Engineer: How can a nanobody grip a site that combines exposed backbone, polar threonines and a hydrophobic patch between strands and helices? The target is a DUF433 domain-containing protein from Chloroflexota.

Target sequence: MIPAAPTITIPLHTDEEGVIRVGKSRVRLEQIIHAYYLGETPEGIVDSFPSLTTSDVYAVVAYYLANRQAVDAYVRQRDEQVEQIIHEMQSNLTPEARDLRTRLRAYKDDQKKHQ

Starting nanobody: DVQLVESGGGLVQPGGSLRLSCAASGRTFTIGDAGWFRQAPGKAREFVVAIGLFGNTQDAVSLEGRFTISRDNAKNTVYLQINSLRPEDTAVYYCASAEYPILGPLQSPGDYAYWGQGTLVTVSS

Predicted complex (target, then binder):
């Protein structure tokens, strides 16, 4: 008898605020996906996030590639939420708020280049 | 303990529509990959439709797209819209949630860790 198609559970969980995180770490899913967009290998990503195992990162990347459109939409929604926060911070401008906005806009523009 | 609670079942006429809801009762539980299953009297539980944590869906081909799943993560709730109801849709409908996201088919009941007690849908003239 041929076995049913195998399933693999993926080390992602949603915290109480609705943020999706990797393994038992505080690393957010979008941090891994952003690194992948920038061309980092799974091994390079593990170096950047030492609380994760190589297995965690490969599982997340595999899940992403199988669900690219849905995960891309999630990452865009998260990026837009950050951009909205920065826009609200603009009304109470501090040097730090301006600097954060500049860095996040540059990061988002780089994201679009790789999508 | 985590409990999923289905609601919205009832008596409907053929050709009608019905919307079922599935909510988690625990403060700390967030519904993951979710599925709807159904069981008619004397029959095995069968897969209806599933939605992944990120909104990707899989449905049973035999149901011809009459069953639409959606989720509202802000309300921690999953919905099943049933259109063009037929007498053979009469069953107890169960909501289920996986503990972790699943890479692969979402149609196996064994991959779901949490189950509701079910809501009865009866389709009769």
């Amino acid at each position: 008898m041929i076995p049913a198609a195998p399933t693999i559970t993926i080390p992602l969980h949603t915290d109480e605020e609705g943020v999706i995180r990797v393994g038992k770490s505080r690393v957010r899913l979008e941090q891994i996906i952003h690194a992948y967009y920038l061309g980092e290998t799974p091994e390079g990503i593990v170096d950047s996030f030492p609380s994760l195992t190589t297995s965690d990162v490969y599982a997340v990347v595999a899940y992403y590639l199988a669900n690219r459109q849905a995960v891309d939409a999630y990452v865009r929604q998260r990026d837009e939420q950050v951009e909205q926060i920065i826009h609200e911070m603009q009304s109470n401008l501090t040097p730090e708020a301006r600097d954060l906005r500049t860095r996040l806009r540059a990061y988002k523009d780089d994201q679009k280049k790789h999508q | 303990d985590v409990q999923l609670v289905e609601s919205g079942g009832g008596l409907v006429q053929p050709g009608g529509s019905l919307r079922l809801s599935c909510a988690a009762s625990g403060r700390t539980f967030t519904i993951g990959d979710a599925g709807w299953f159904r069981q008619a009297p004397g029959k095995a539980r069968e897969f209806v439709v599933a939605i992944g944590l990120f909104g990707n869906t899989q449905d049973a081909v035999s149901l011809e797209g009459r069953f639409t799943i959606s989720r509202d993560n802000a309300k921690n709730t999953v919905y099943l819209q049933i259109n063009s109801l037929r007498p053979e849709d009469t069953a107890v409908y169960y909501c289920a949630s996986a503990e972790y996201p699943i890479l692969g088919p979402l149609q196996s009941p064994g991959d779901y860790a949490y189950w509701g007690q079910g809501t009865l849908v009866t389709v009769s003239s």

Analyst: Backbone and threonines offer hydrogen bonds, while the patch offers surface to bury. The structures and binding effects here, however plausible, are computed rather than measured. Numbering is sequential along each chain, and all edits are in the binder.

Engineer: True or false: Thr28, Thr30 and Tyr100, each edited to Ile, would boost affinity. In CDR1, Thr28 grazes target Glu16 and Thr30 rests against target Thr14. In CDR3, Tyr100 skims target Thr9, Ile10 and Leu12.

Analyst: False; predicted affinity goes down. No reliable bound arrangement emerges, so contacts cannot explain why.

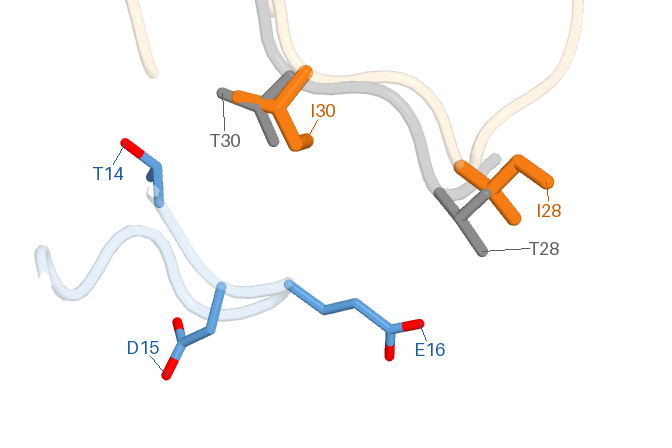
Thr28 and Thr30 to Ile near target Thr14 and Glu16, with old side chains gray, new ones orange and target residues blue. In every panel, a dashed line is a polar contact in that particular model; the text goes by what most predictions agree on, which may be fewer bonds.

Engineer: Do Thr30 to Arg, Ile102 to Arg and Gly110 to Glu hurt or help the starting design? Thr30 touches target Thr14. In CDR3, Ile102 touches target Thr7 and Gly110 has no lasting partner.

Analyst: They are predicted to help, and all carry forward. Arg30 still meets target Thr14, Arg102 hydrogen-bonds to target Thr7 and Thr9, and Glu110 stays free. Binder Tyr100 settles against target Thr9, while binder Asp111 releases target Thr7. Arginine plausibly suits those threonines better than isoleucine, though no edit is isolated.

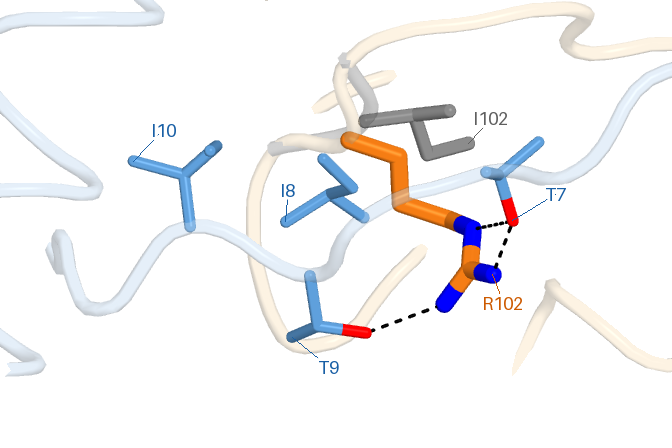
Ile102 to Arg beside target Thr7 and Thr9.

Engineer: How do Arg30 to Ile, Arg102 to Leu and Pro105 to Ser alter recognition? Arg30 meets target Thr14, Arg102 bonds to target Thr7 and Thr9, and CDR3's Pro105 lies against target Ala5 and Thr7.

Analyst: Predicted recognition worsens sharply, with no dependable complex. Leucine's side chain cannot hydrogen-bond, which may contribute.

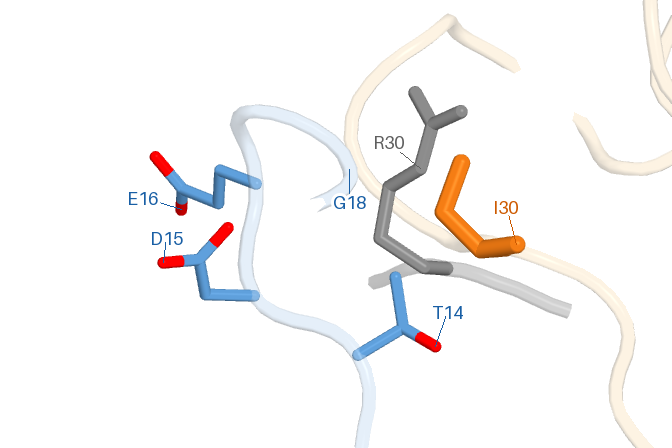
Arg30 to Ile near target Thr14 and Glu16.

Engineer: Is binding diminished with Arg102 to Pro, Leu103 to Glu and Pro105 to Glu? Arg102 and Pro105 have those same contacts. Leu103 pairs backbones with target Ile8 and nestles against target Ile10, Ala62 and Tyr63.

Analyst: Yes, predicted binding is greatly diminished, and the placement is uncertain. Burying a charge among hydrophobic groups is probably costly, and proline may distort the loop.

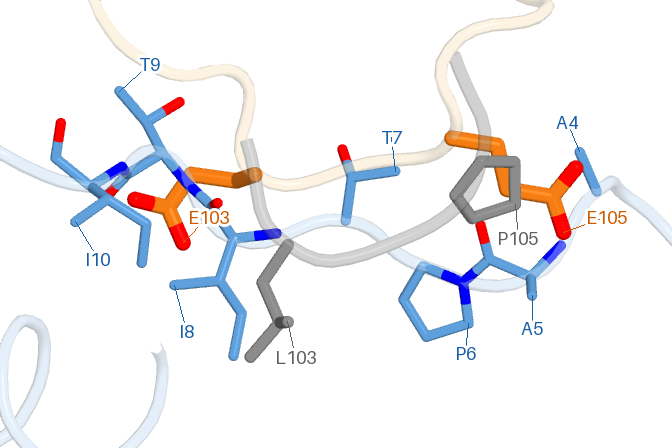
Leu103 and Pro105 to Glu along target Ala4 through Ile10.

Engineer: What is expected of Arg30 to Ile alone, at the contact with target Thr14?

Analyst: Likely comparable to the best design so far, which keeps Arg30. Isoleucine also touches target Thr14, so the earlier loss involving this edit probably owes more to Leu102, Ser105 or the combination.

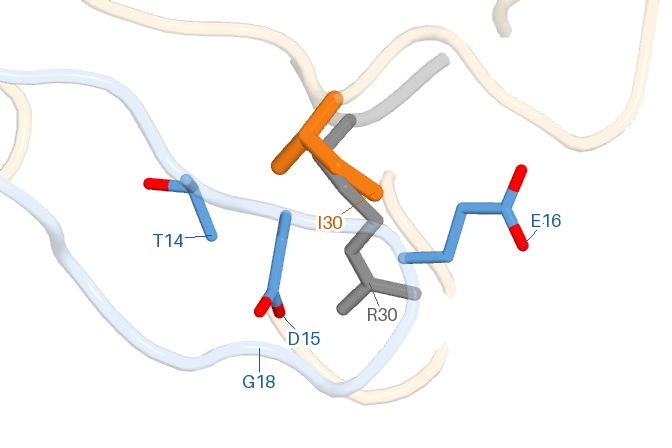
Arg30 to Ile beside target Thr14 and Asp15.

Engineer: Does Ser108 to Asn make a stronger binder or a weaker one? This CDR3 serine has no persistent target contact.

Analyst: A stronger one, by prediction, and Asn108 is kept. It has no persistent partner either, so contacts leave the gain unexplained.

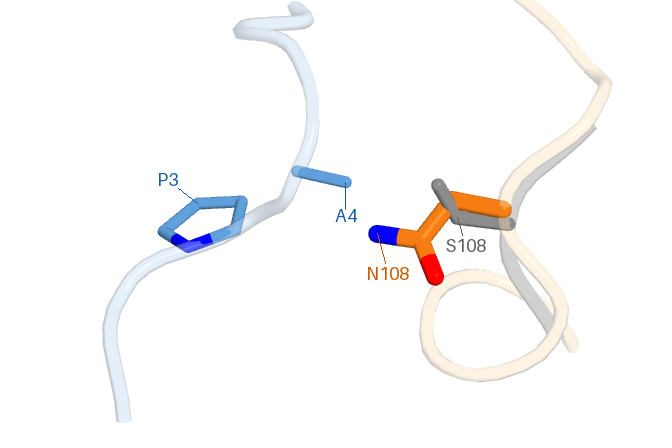
Ser108 to Asn with target Pro3 and Ala4.

Engineer: True or false: Arg27 to Tyr, Tyr100 to Phe and Pro101 to Gly would raise affinity. CDR1's Arg27 brushes target Glu16, and Tyr100 meets target Thr9. Pro101 pairs backbones with target Ile10 and touches target Leu12 and Tyr63.

Analyst: False; computed affinity falls steeply, without a trustworthy structure. Glycine may remove ring packing and loosen the paired backbone, but the other edits could contribute.

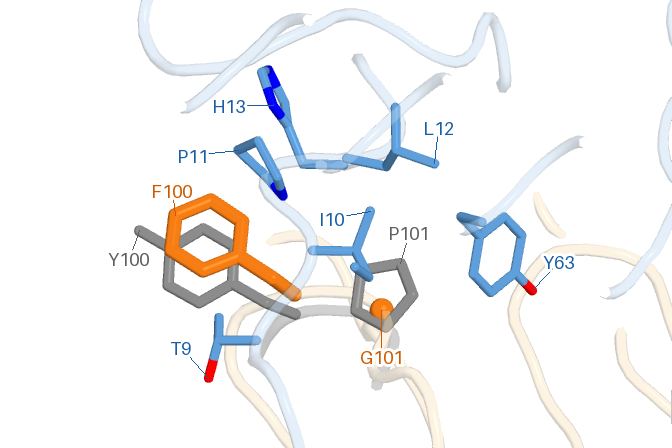
Pro101 to Gly and Tyr100 to Phe near target Thr9, Ile10 and Leu12.

Engineer: Do Arg30 to Asn, Asn56 to Gly and Glu110 to Gly hurt or help? Arg30 now spans target Thr14, Asp15 and Glu16, CDR2's Asn56 grazes target Asn67, and Glu110 is free.

Analyst: Neither, in the predictions, so none is kept. Asn30 only skims target His13 and Thr14, and neither glycine engages. These side chains seem to contribute little.

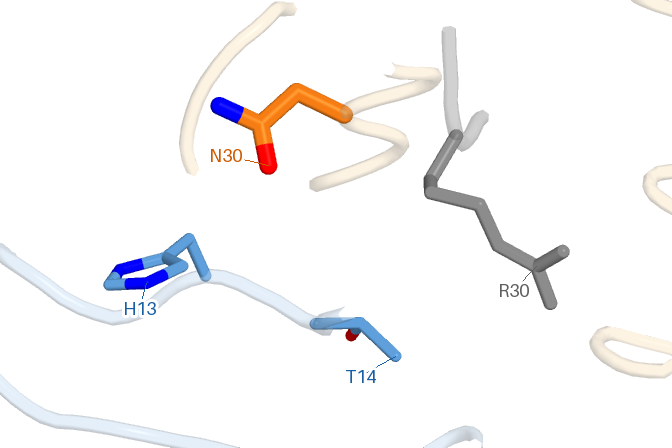
Arg30 to Asn near target His13 and Thr14.

Engineer: How does recognition change with Leu53 to Val, Leu103 to Ile and Pro105 to Thr? CDR2's Leu53 touches target Ile20, Leu103 holds target Ile8, Ile10 and Tyr63, and Pro105 meets target Ala5.

Analyst: Modelled recognition becomes much worse, with no clear docking. All the replacements branch next to the backbone, so shape may matter beyond hydrophobicity.

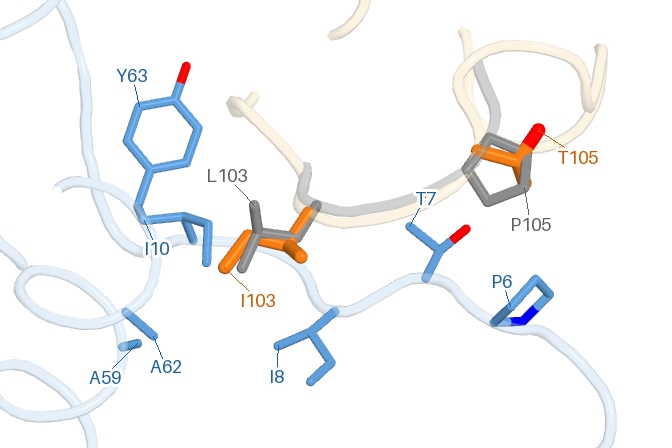
Leu103 to Ile and Pro105 to Thr near target Ile8, Ile10 and Tyr63.

Engineer: Do Arg30 to His, Arg102 to Gln and Gly104 to Ala diminish binding? Arg30 spans target Thr14 through Glu16, Arg102 bonds to target Thr7 and Thr9, and Gly104 brushes target Pro6 and Thr7.

Analyst: Yes, expected binding drops severely, leaving the geometry unresolved. Glutamine may be too short to bridge the threonines, or alanine may crowd the loop.

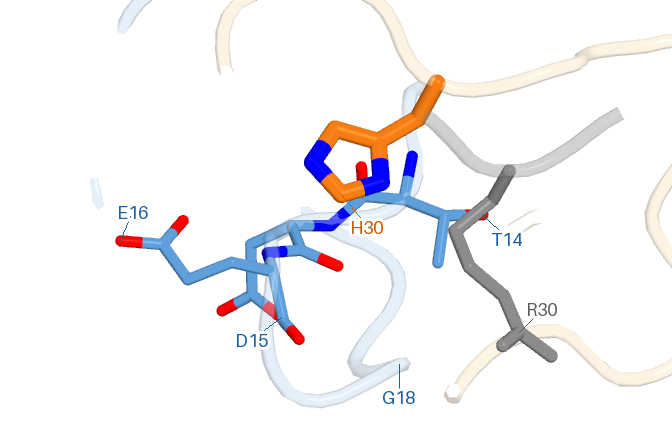
Arg30 to His near target Thr14 and Glu16.

Engineer: What is expected from Gly104 to Phe alone, at that light contact with target Pro6 and Thr7?

Analyst: Likely much impaired relative to the best design so far. No convincing complex appears, but the position probably needs glycine's small size or backbone freedom.

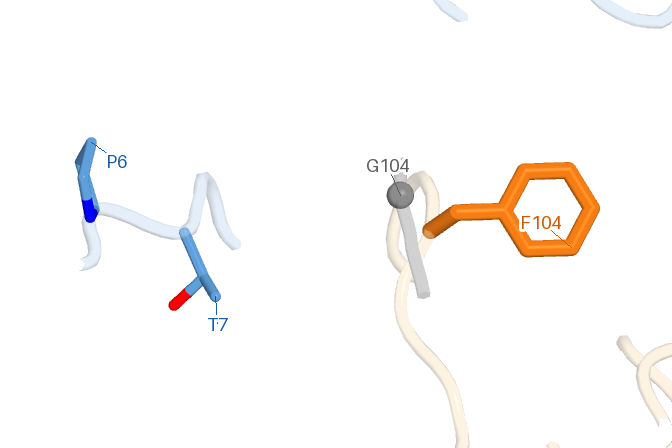
Gly104 to Phe beside target Pro6 and Thr7.

Engineer: Stronger or weaker with Thr28 to Pro, Tyr100 to Phe and Pro101 to Arg? Thr28 grazes target Glu16, Tyr100 meets target Thr9, and Pro101 holds target Ile10, Leu12 and Tyr63.

Analyst: Far weaker, as modelled, with no settled placement. Losing proline's rigidity is again plausible, although both designs replacing it also carry Phe100.

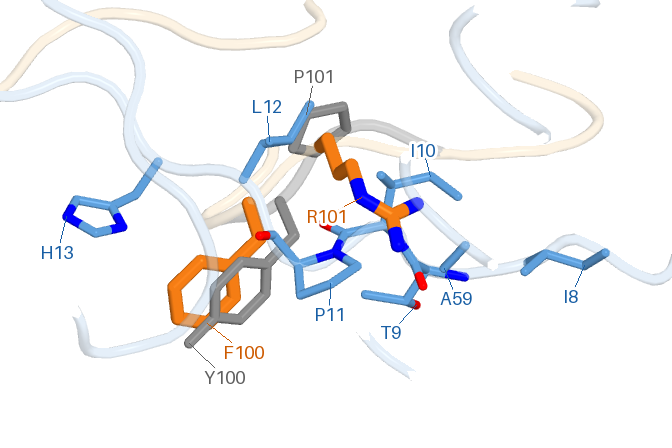
Pro101 to Arg and Tyr100 to Phe along target Ile8 through His13.

Engineer: True or false: Gly32 to Gln, Tyr100 to Lys and Pro105 to Ser would boost affinity. CDR1's Gly32 lacks a regular partner, Tyr100 touches target Thr9, and Pro105 touches target Ala5.

Analyst: True, predicted affinity goes up, and all carry forward. Gln32 hydrogen-bonds to target Thr14, Lys100 retains target Thr9, and Ser105 skims target Ala5 and Thr7. Binder Arg30 loses target Glu16, and binder Pro101 loses target Tyr63. The new bond may outweigh those losses, though credit cannot be separated.

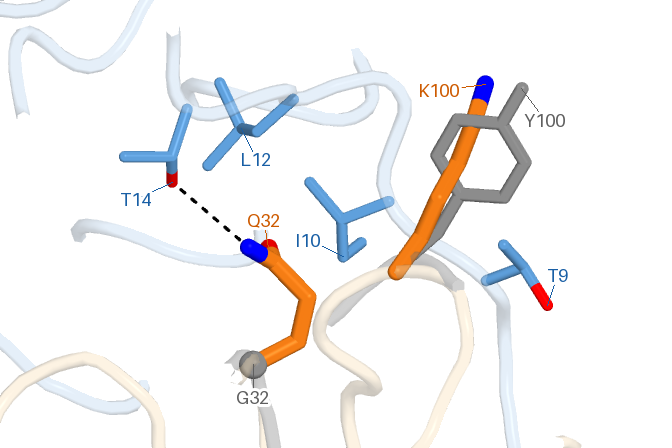
Tyr100 to Lys and Gly32 to Gln near target Thr9 and Thr14.

Engineer: Do Arg30 to Gly, Phe54 to Trp and Leu103 to Met hurt or help? Arg30 meets target Thr14, and Leu103 holds target Ile8, Ile10 and Tyr63. CDR2's Phe54 sits among target Leu12, Ile20, Leu29, Tyr63, Ala70, Val71 and Tyr74.

Analyst: They are predicted to hurt greatly. Trp54 hydrogen-bonds to target Tyr63 and reaches target Asn67, but leaves target Leu12. Met103 keeps the backbone bond, while Gly30 disengages. Binder Leu53 and Arg102 lose packing against target Ile20 and Thr7, respectively. The larger ring may displace its neighbours, though the other edits could share responsibility.

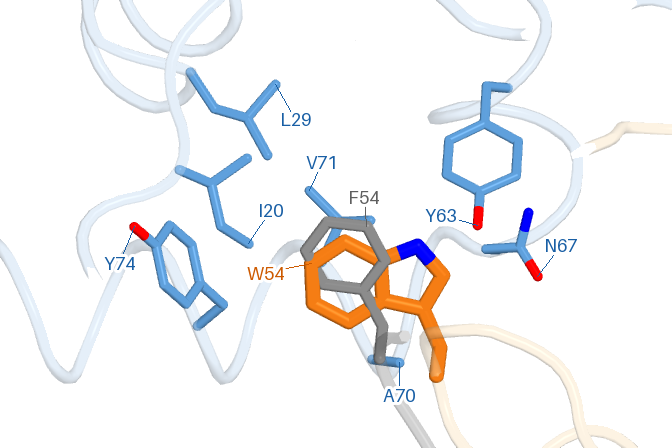
Phe54 to Trp among target Ile20, Tyr63 and Tyr74.

Engineer: How do Thr28 to Leu, Phe54 to Ala and Arg102 to Leu alter recognition? Thr28 brushes target Glu16, Phe54 fills that hydrophobic pocket, and Arg102 bonds to target Thr7 and Thr9.

Analyst: Computed recognition worsens drastically, with no credible arrangement. Presumably alanine leaves the pocket empty while leucine forfeits the hydrogen bonds.

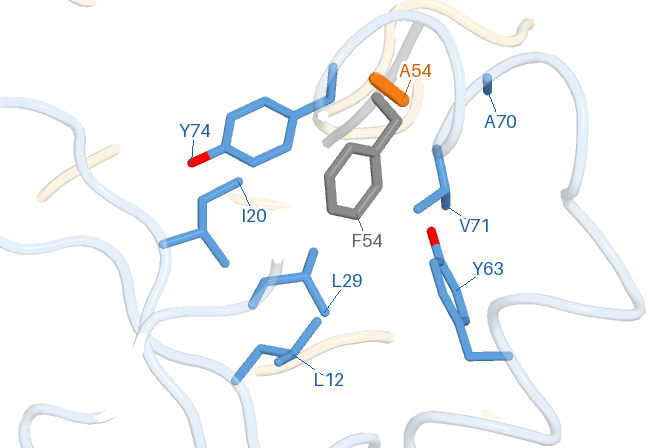
Phe54 to Ala among target Leu12, Ile20 and Tyr63.

Engineer: Is binding diminished with Arg30 to Ser, Phe54 to Trp and Arg102 to Gly? The old residues engage the target's Thr14, its pocket, and its Thr7 and Thr9, respectively.

Analyst: Yes, predicted binding is heavily diminished, and the docking is unreliable. An oversized ring and lost hydrogen bonds could both contribute.

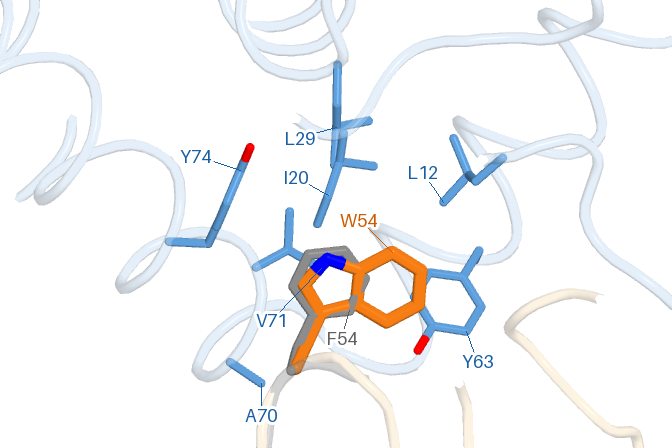
Phe54 to Trp near target Leu12, Leu29 and Tyr74.

Engineer: Which design is best overall?

Analyst: The one carrying Arg30, Gln32, Lys100, Arg102, Ser105, Asn108 and Glu110. It is predicted to bind far better than the start, with moderate confidence in its interface.

Final sequence: DVQLVESGGGLVQPGGSLRLSCAASGRTFRIQDAGWFRQAPGKAREFVVAIGLFGNTQDAVSLEGRFTISRDNAKNTVYLQINSLRPEDTAVYYCASAEKPRLGSLQNPEDYAYWGQGTLVTVSS

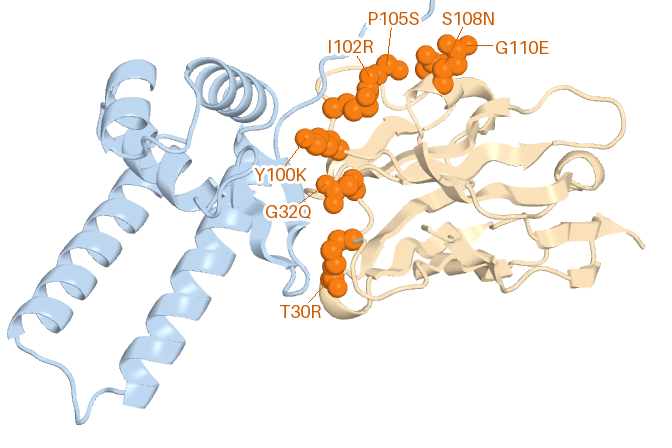
The final complex, with target pale blue, binder pale orange and side chains differing from the start as orange spheres.

Engineer: What does this target want from a binder?

Analyst: The predictions favor binder Phe54 in the hydrophobic pocket, with Leu53 alongside, and Pro101 and Leu103 pairing backbones with target Ile10 and Ile8. They favor long hydrogen-bonding side chains at the threonines: Arg102 for target Thr7 and Thr9, and Gln32 for target Thr14. Binder Asn108 helps for unclear reasons, and position 30 tolerates some variety. They disfavor bulk at binder position 104 and, on evidence from combined edits, resizing Phe54, replacing Pro101 or Arg102, and charging or reshaping Leu103.